# Fitting a minibinder to a bacterial aspartic protease

How does a small protein cover an oily surface bordered by charges? It has to fit nonpolar side chains against aromatic and aliphatic groups while leaving nearby acids and bases with either a partner or access to water. That is the problem posed by this site on a bacterial clan AA aspartic protease.

Target sequence: MELQGRMDENGQMWLTVTVRGMRGETTIEAMVDSGFTWALALPISIAVPLGLELVDFRPAELADGTIRHFFAFAVTVVIGDREFPTVCLVTEAGTPLLGTLFMQSLGATLTARFAENAVTLSVPDA

Starting minibinder, 70 residues: RKELIKLLKELANTPIGSPRWKEILKQIVRELYKMSDKDMIKILTALHRALGDGKPNSKDKIYDIVKMVQ

Predicted complex (target, then binder):
């Protein structure tokens, strides 16, 4: 499977995913963040309507090196034709993030062509 | 609401991060799903702010949340 992402004017990479819970689903654009070692981060306002199950409360390191604790919820991520059960960390606000665990779990190859402002995601067939 | 307030008070008096504390927190989230999405977002945001540093000083902040629910 191969998907096209988006590169913004600052060189950040974005992928479109659907996030599914027990009460509904929503399609969002999430920023690829190679410094985020979890699968998914969602702001509270996006997470609550989905009806997610709390599974943990856990520490994570922020970009500035500080440690903060986050609610962790069970969720299903849908990207292309793949469904990926995982855990999301819930943030007070901000941009949805896709982390390195997401990429590793899919066996993904992310290709950024910065001169062309192009992003592709290649995922091996299941 | 009465069950949510009871759980919040119990949370405030349980050692943070303990297995019992995490169980209480799961029950709190289940009670929040009985409220409107708007009210749940408000209360969960307040909990996120109160608990995020993982330190014992969160007790007063949890009691502020109890007042918010009342």
């Amino acid at each position: 499977m191969e998907l096209q992402g988006r590169m913004d004017e600052n060189g950040q990479m974005w992928l479109t995913v659907t996030v599914r819970g027990m009460r509904g689903e929503t399609t969002i654009e999430a920023m690829v963040d190679s410094g985020f070692t979890w699968a998914l981060a969602l702001p509270i306002s996006i997470a609550v309507p989905l009806g997610l199950e709390l599974v943990d409360f856990r520490p994570a390191e922020l970009a500035d090196g500080t440690i903060r604790h986050f609610f962790a919820f069970a969720v299903t991520v849908v990207i292309g034709d793949r469904e990926f059960p995982t855990v999301c960390l819930v943030t007070e606000a901000g941009t949805p993030l896709l982390g390195t665990l997401f990429m590793q779990s899919l066996g993904a190859t992310l290709t950024a062509r910065f001169a062309e402002n192009a992003v592709t995601l290649s995922v091996p067939d299941a | 609401r009465k069950e949510l307030i009871k759980l919040l008070k119990e949370l405030a008096n349980t050692p943070i991060g303990s297995p019992r504390w995490k169980e209480i927190l799961k029950q709190i989230v289940r009670e929040l799903y009985k409220m409107s999405d708007k009210d749940m977002i408000k209360i969960l945001t307040a909990l996120h702010r109160a608990l995020g540093d993982g330190k014992p000083n969160s007790k007063d902040k949890i009691y502020d949340i109890v007042k918010m629910v009342q």

The binder presents its second and third helices to the site. Every substitution is made in the binder, and each design is compared with the parent sequence, meaning the best one so far. All structures and binding outcomes here come from computational prediction, not measurement.

## 1. Position 44

Q: For binding, is phenylalanine in place of Leu44 an improvement or a regression?

A: A large predicted regression. Leu44, in helix 3, rests against target Phe71. The new ring also reaches target Ile44, Val48 and Phe73, and binder Tyr33 gains target Val48. However, binder Asp37 and Ile41 both lose that valine, and Ile41 also loses target Ile44. The bulky ring may be wedging its neighbors away.

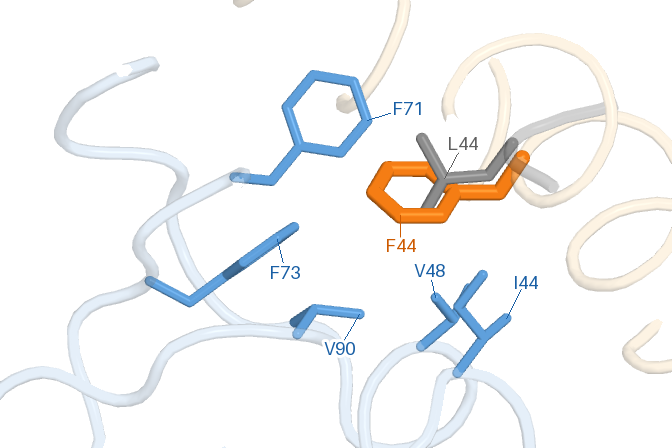
Phenylalanine (orange) in place of Leu44 (gray), with target Ile44, Val48, Phe71, Phe73 and Val90 in blue. The close-ups each come from a single predicted structure, whose polar contacts are dashed; the text counts only contacts that most of the models share.

## 2. Position 44

Q: Could tyrosine in place of Leu44 cost the binder some grip?

A: Yes, the predicted grip loosens greatly. Tyrosine reaches the same target residues as phenylalanine, while binder Leu25, Val29 and Ile41 lose target Phe57, Phe73 and Ser45, respectively. A rigid ring here seems to disturb the seating of both helices.

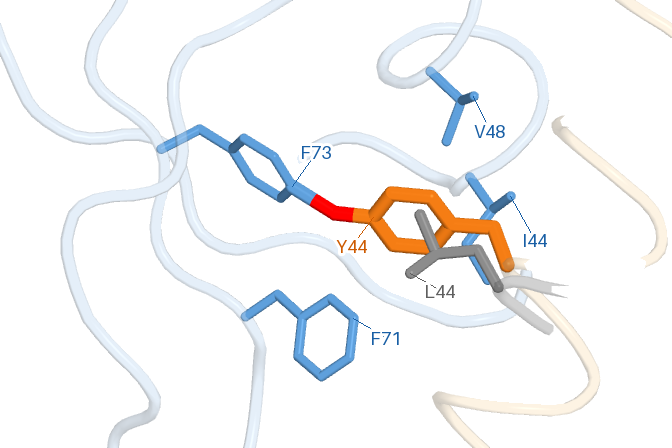
Tyrosine in place of Leu44, beside target Ile44, Val48, Phe71 and Phe73.

## 3. Positions 21 and 44

Q: Were the binder to carry isoleucine in place of Trp21 and methionine in place of Leu44, how would it fare?

A: It is predicted to do worse than the parent sequence. Position 21, in helix 2, gives up target Phe57, which binder Ile16 now touches. Methionine reaches as widely as the rings do, but binder Leu25 loses target Leu54 and binder Asp37 loses target Val48. Either substitution could be responsible.

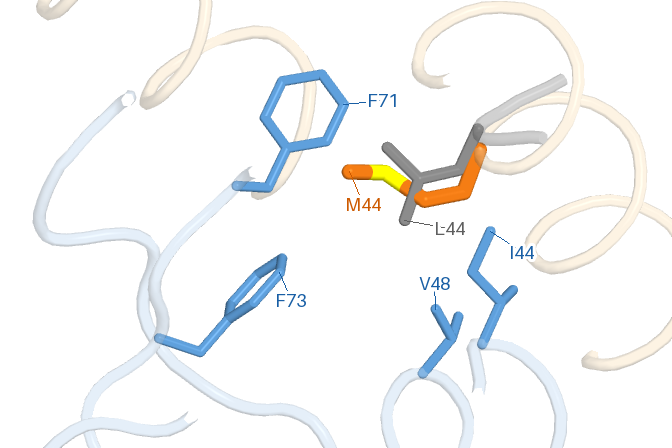
Methionine in place of Leu44, beside target Ile44, Val48, Phe71 and Phe73.

## 4. Position 51

Q: Gain, loss or no change from lysine in place of Leu51?

A: A computed loss, so the starting sequence remains the parent. Leu51, late in helix 3, lies against target Phe57 and Phe71; lysine keeps only Phe57. Bringing a charge into these oily surroundings probably costs it favorable contact with water.

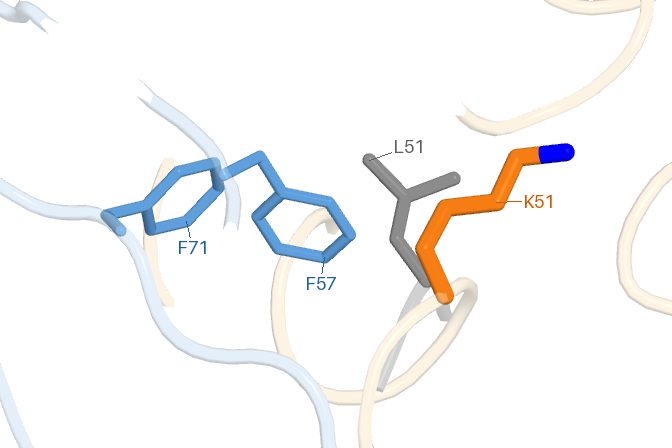
Lysine in place of Leu51, with target Phe57 and Phe71.

## 5. Position 16

Q: Is phenylalanine in place of Ile16 an improvement or a regression over the parent sequence?

A: A predicted improvement, and it is carried forward. Ile16 sits in a loop with no lasting target contact, whereas phenylalanine reaches target Phe57 and His69. Packing among these rings plausibly extends the interface, even though binder Leu51 loses target Phe71.

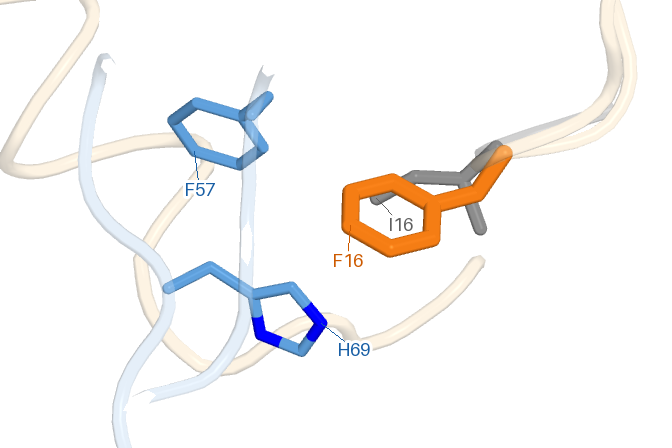
Phenylalanine in place of Ile16, with target Phe57 and His69.

## 6. Positions 1 and 40

Q: Could asparagine in place of Arg1, with phenylalanine in place of Met40, weaken the binder's hold?

A: No, the modelled hold tightens, and both join Phe16 in the parent sequence. Neither residue at position 1 engages the target. In helix 3, Phe40 covers target Val48 as methionine does, and binder Leu44 gains target Phe73. Better nonpolar packing is a reasonable guess, but neither substitution is tested alone.

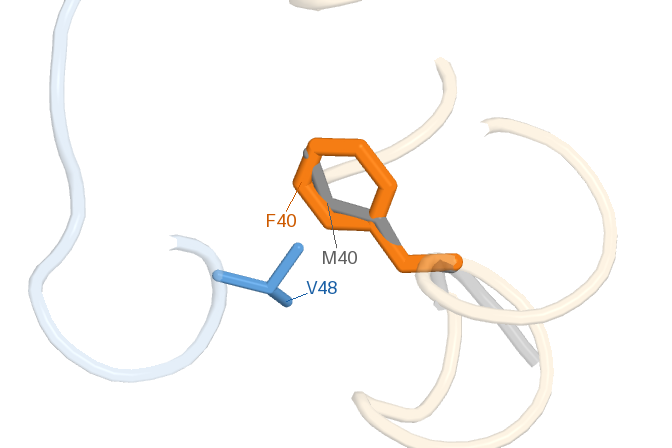
Phenylalanine in place of Met40, with target Val48.

## 7. Position 21

Q: With phenylalanine in place of Trp21, how would the binder fare?

A: Likely on par with the parent sequence, by prediction, so Trp21 stays. The smaller ring still meets target Phe57, which may be all this position requires. Binder His48 gains target Ile44, while binder Leu25 loses target Leu54.

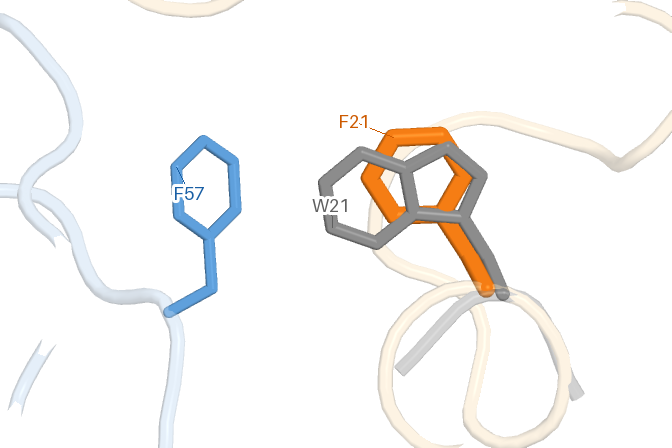
Phenylalanine in place of Trp21, with target Phe57.

## 8. Position 38

Q: Gain, loss or no change from glutamate in place of Lys38?

A: No predicted change, and the parent sequence stands. Although position 38 belongs to helix 3, neither side chain holds onto the target, which probably explains why reversing the charge is tolerated.

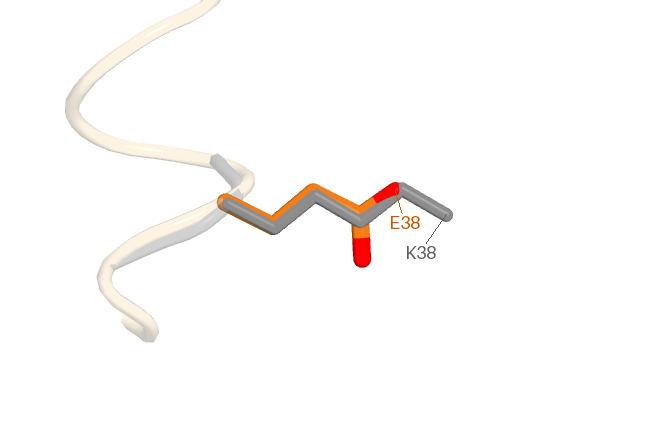
Glutamate in place of Lys38, with no target residue close enough to draw.

## 9. Position 65

Q: Is valine in place of Ile65 an improvement or a regression?

A: Neither; the design is computed to be on par and is not kept. The substitution trims a carbon from helix 4, where neither residue has a steady target partner.

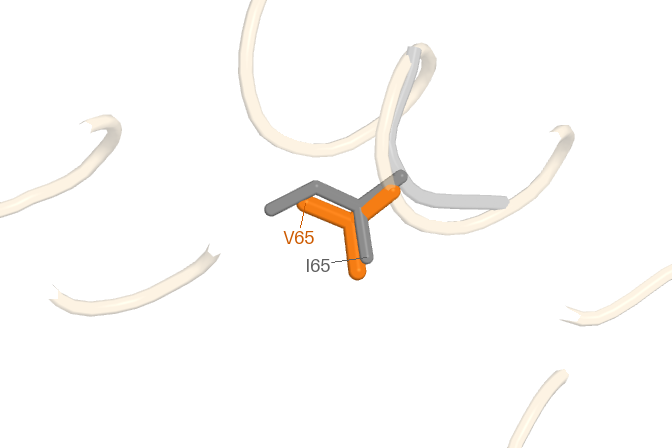
Valine in place of Ile65, with no target residue nearby.

## 10. Positions 6 and 59

Q: Could arginine in place of Lys6 and alanine in place of Lys59 cost some grip?

A: No, the predicted grip stays as before, and neither is adopted. Helix 1 keeps a positive charge and helix 4 loses one, at positions that make no regular target contact before or after.

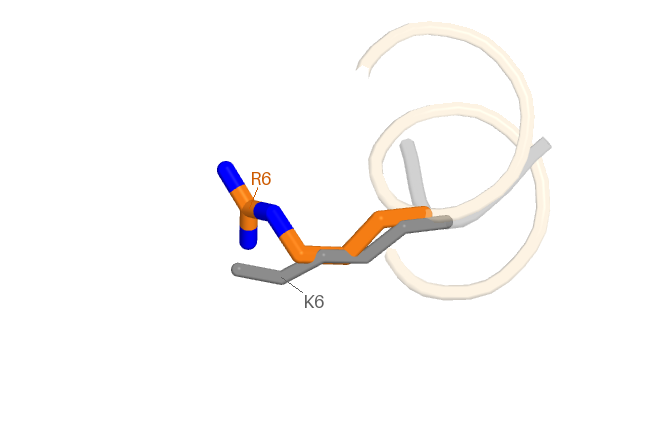
Arginine in place of Lys6, with no target residue in range.

## 11. Position 57

Q: Were the binder to carry aspartate in place of Asn57, how would it compare?

A: It is expected to match the parent sequence, which is retained. This loop amide becomes an acid of similar shape, and neither settles against the target.

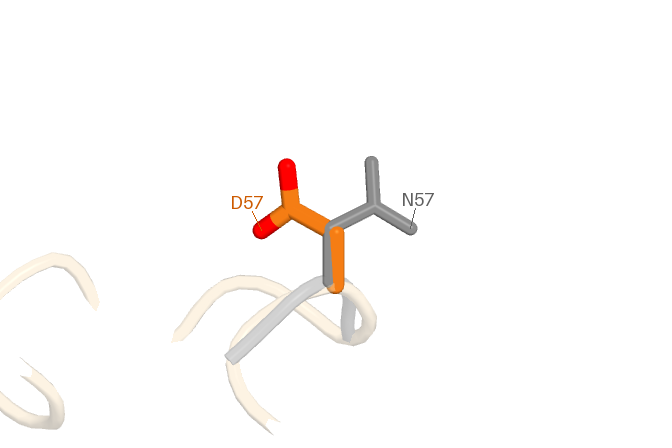
Aspartate in place of Asn57, with no target residue close by.

## 12. Position 62

Q: Gain, loss or no change from valine in place of Ile62?

A: No computed change, so Ile62 stays. Both residues lie outside the interface, and helix 4 again appears to accept a smaller branched side chain.

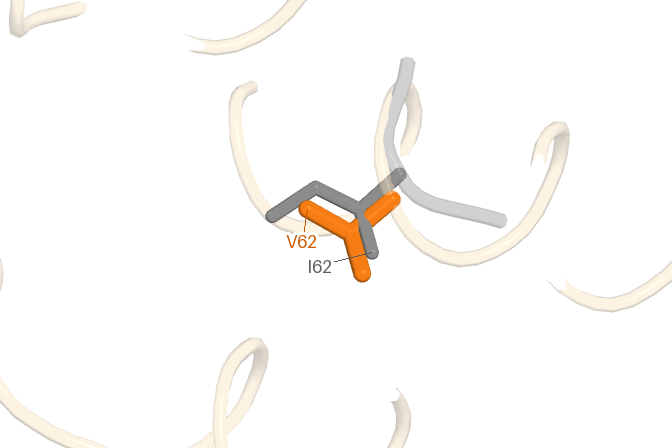
Valine in place of Ile62, with no target residue near enough to show.

## 13. Position 56

Q: For binding, is aspartate in place of Pro56 an improvement or a regression?

A: Neither, in the prediction, and the parent sequence stands. This loop position stays clear of the target. Elsewhere, binder His48 loses its packing and a hydrogen bond with target Arg68, though their backbone hydrogen bond survives. The lost interactions may contribute little.

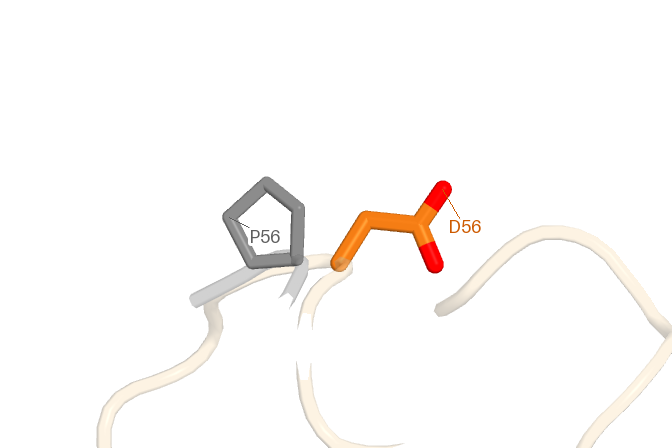
Aspartate in place of Pro56, with no target residue nearby.

## 14. Positions 55 and 58

Q: Could serine in place of Lys55 and tyrosine in place of Ser58 loosen the binder's hold?

A: No, the modelled hold is about the same, and the pair is set aside. Neither loop position 55 nor position 58 in helix 4 engages the target, before or after. An added ring presumably needs a partner within reach.

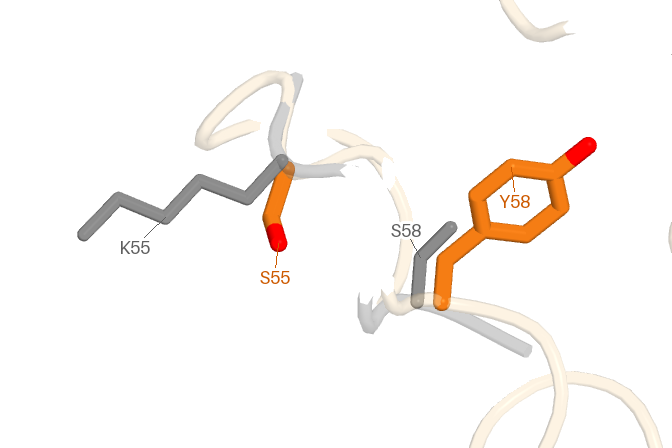
Serine in place of Lys55 and tyrosine in place of Ser58, with no target residue in range.

## 15. Position 16

Q: How would the binder fare with tyrosine in place of Phe16?

A: It is predicted to be level with the parent sequence, so Phe16 stays. Tyrosine only grazes target Phe57 and His69, where phenylalanine packs against them. The contacts do not explain why this lighter touch carries no evident cost.

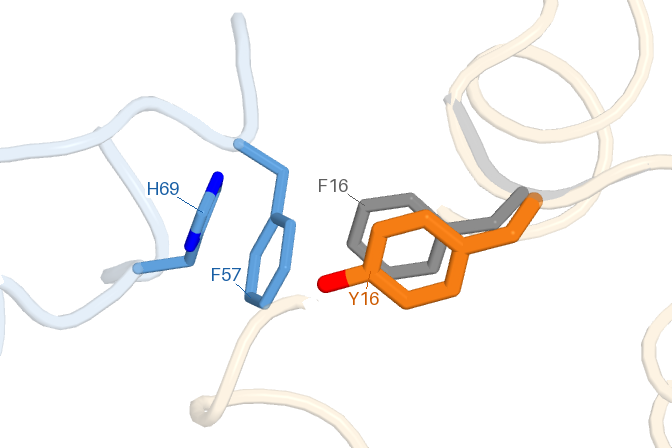
Tyrosine in place of Phe16, with target Phe57 and His69.

## 16. Positions 35 and 62

Q: Gain, loss or no change from leucine in place of Met35 plus valine in place of Ile62?

A: No predicted change, and neither is kept. Both substitutions, in a loop and in helix 4 respectively, preserve nonpolar character at positions without lasting target contacts.

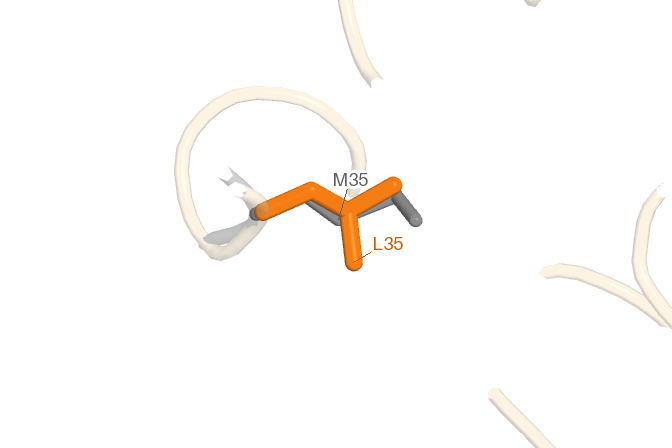
Leucine in place of Met35, with no target residue close by.

## 17. Position 45

Q: Is valine in place of Thr45 an improvement or a regression?

A: Neither; computed binding is on par, and Thr45 stays in helix 3. Valine, similar in shape, keeps the contact with target Glu92 and adds target Ile44, so the hydroxyl seems dispensable. Binder His48 trades its packing and a hydrogen bond with target Arg68 for a hydrogen bond to the backbone of target His69.

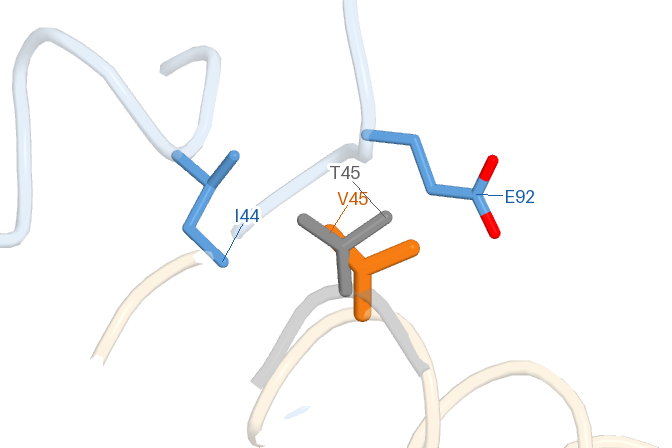
Valine in place of Thr45, with target Ile44 and Glu92.

## 18. Positions 22 and 45

Q: Could glycine in place of Lys22 and aspartate in place of Thr45 cost some grip?

A: Yes, the predicted grip loosens, and the design is dropped. Glycine removes the salt bridge to target Asp56 and may destabilize helix 2, while aspartate sets a negative charge beside target Glu92. Either could hurt, and their effects cannot be separated. Binder His48 changes partners as it does in design 17, so that shift is a less likely cause.

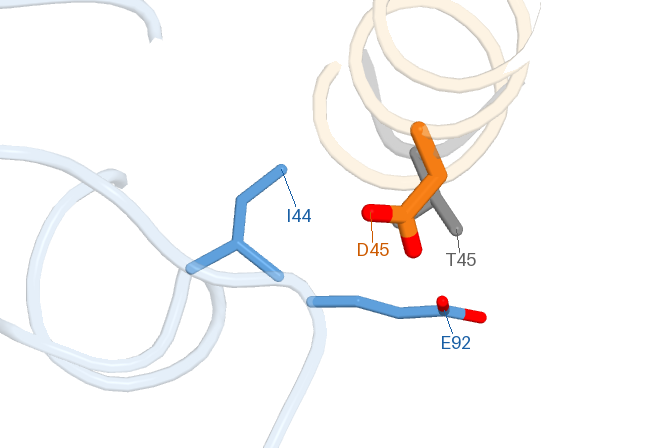
Aspartate in place of Thr45, with target Ile44 and Glu92.

## 19. Position 33

Q: Were the binder to carry leucine in place of Tyr33, how would it fare?

A: Likely on par with the parent sequence, by prediction, so Tyr33 stays in helix 2. Leucine keeps the backbone hydrogen bond with target Arg23 and still lies against target Arg23 and Gly51, but loses both packing and a hydrogen bond with target Leu52. Binder Asp37 gains target Pro49, which may partly compensate.

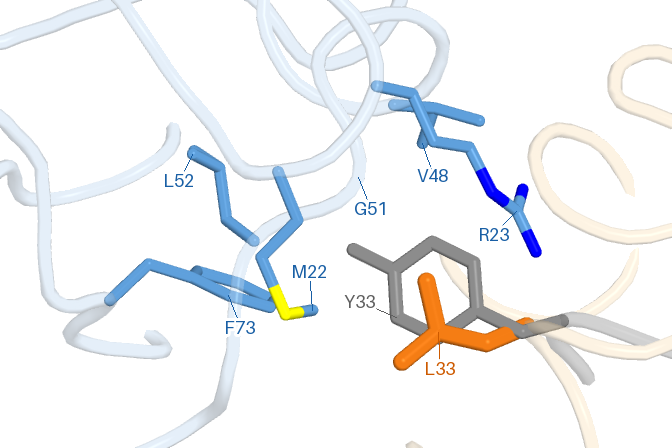
Leucine in place of Tyr33, with target Met22, Arg23, Val48, Gly51, Leu52 and Phe73.

## What the target asks of a binder

The best overall is design 6, with asparagine in place of Arg1 and phenylalanine in place of both Ile16 and Met40. It is predicted to bind far better than the starting sequence, and its interface is modelled with confidence.

Final sequence: NKELIKLLKELANTPFGSPRWKEILKQIVRELYKMSDKDFIKILTALHRALGDGKPNSKDKIYDIVKMVQ

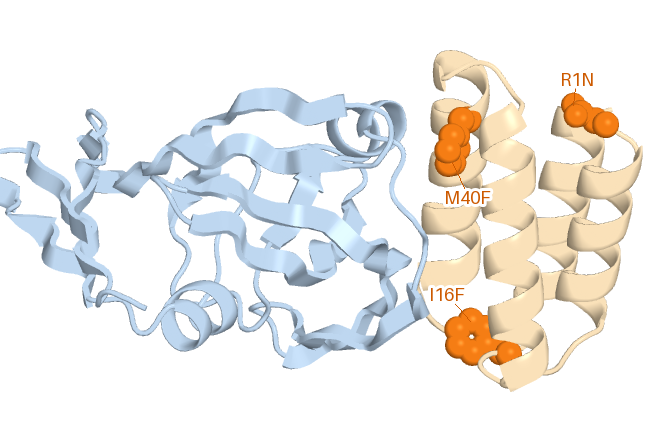
The final complex, with the target pale blue, the binder pale orange and side chains that differ from the start as orange spheres.

The predictions favor a nonpolar center, with binder Leu25, Val29, Ile41, Leu44, Leu47 and Leu51 covering target Ile44, Val48, Leu54, Phe57, Phe71 and Phe73. Around it they favor aromatic rings: phenylalanine or tyrosine at binder position 16 and tryptophan or phenylalanine at 21, both near target Phe57, and possibly phenylalanine at 40 over target Val48.

At the modelled rim, binder Lys22, Asp37 and Arg49 pair with target Asp56, Arg23 and Glu92, respectively, while binder His48 and Gly52 make backbone hydrogen bonds with target Arg68 and His69. None of these binder residues is substituted on its own. Binder position 33 accepts leucine and 45 accepts valine, and designs altered only away from the interface show little change.

Above all, the predictions favor keeping leucine at binder position 44 and avoiding phenylalanine or tyrosine there, even though they touch more of the target. They also argue against lysine at 51, isoleucine at 21 combined with methionine at 44, and glycine at 22 combined with aspartate at 45.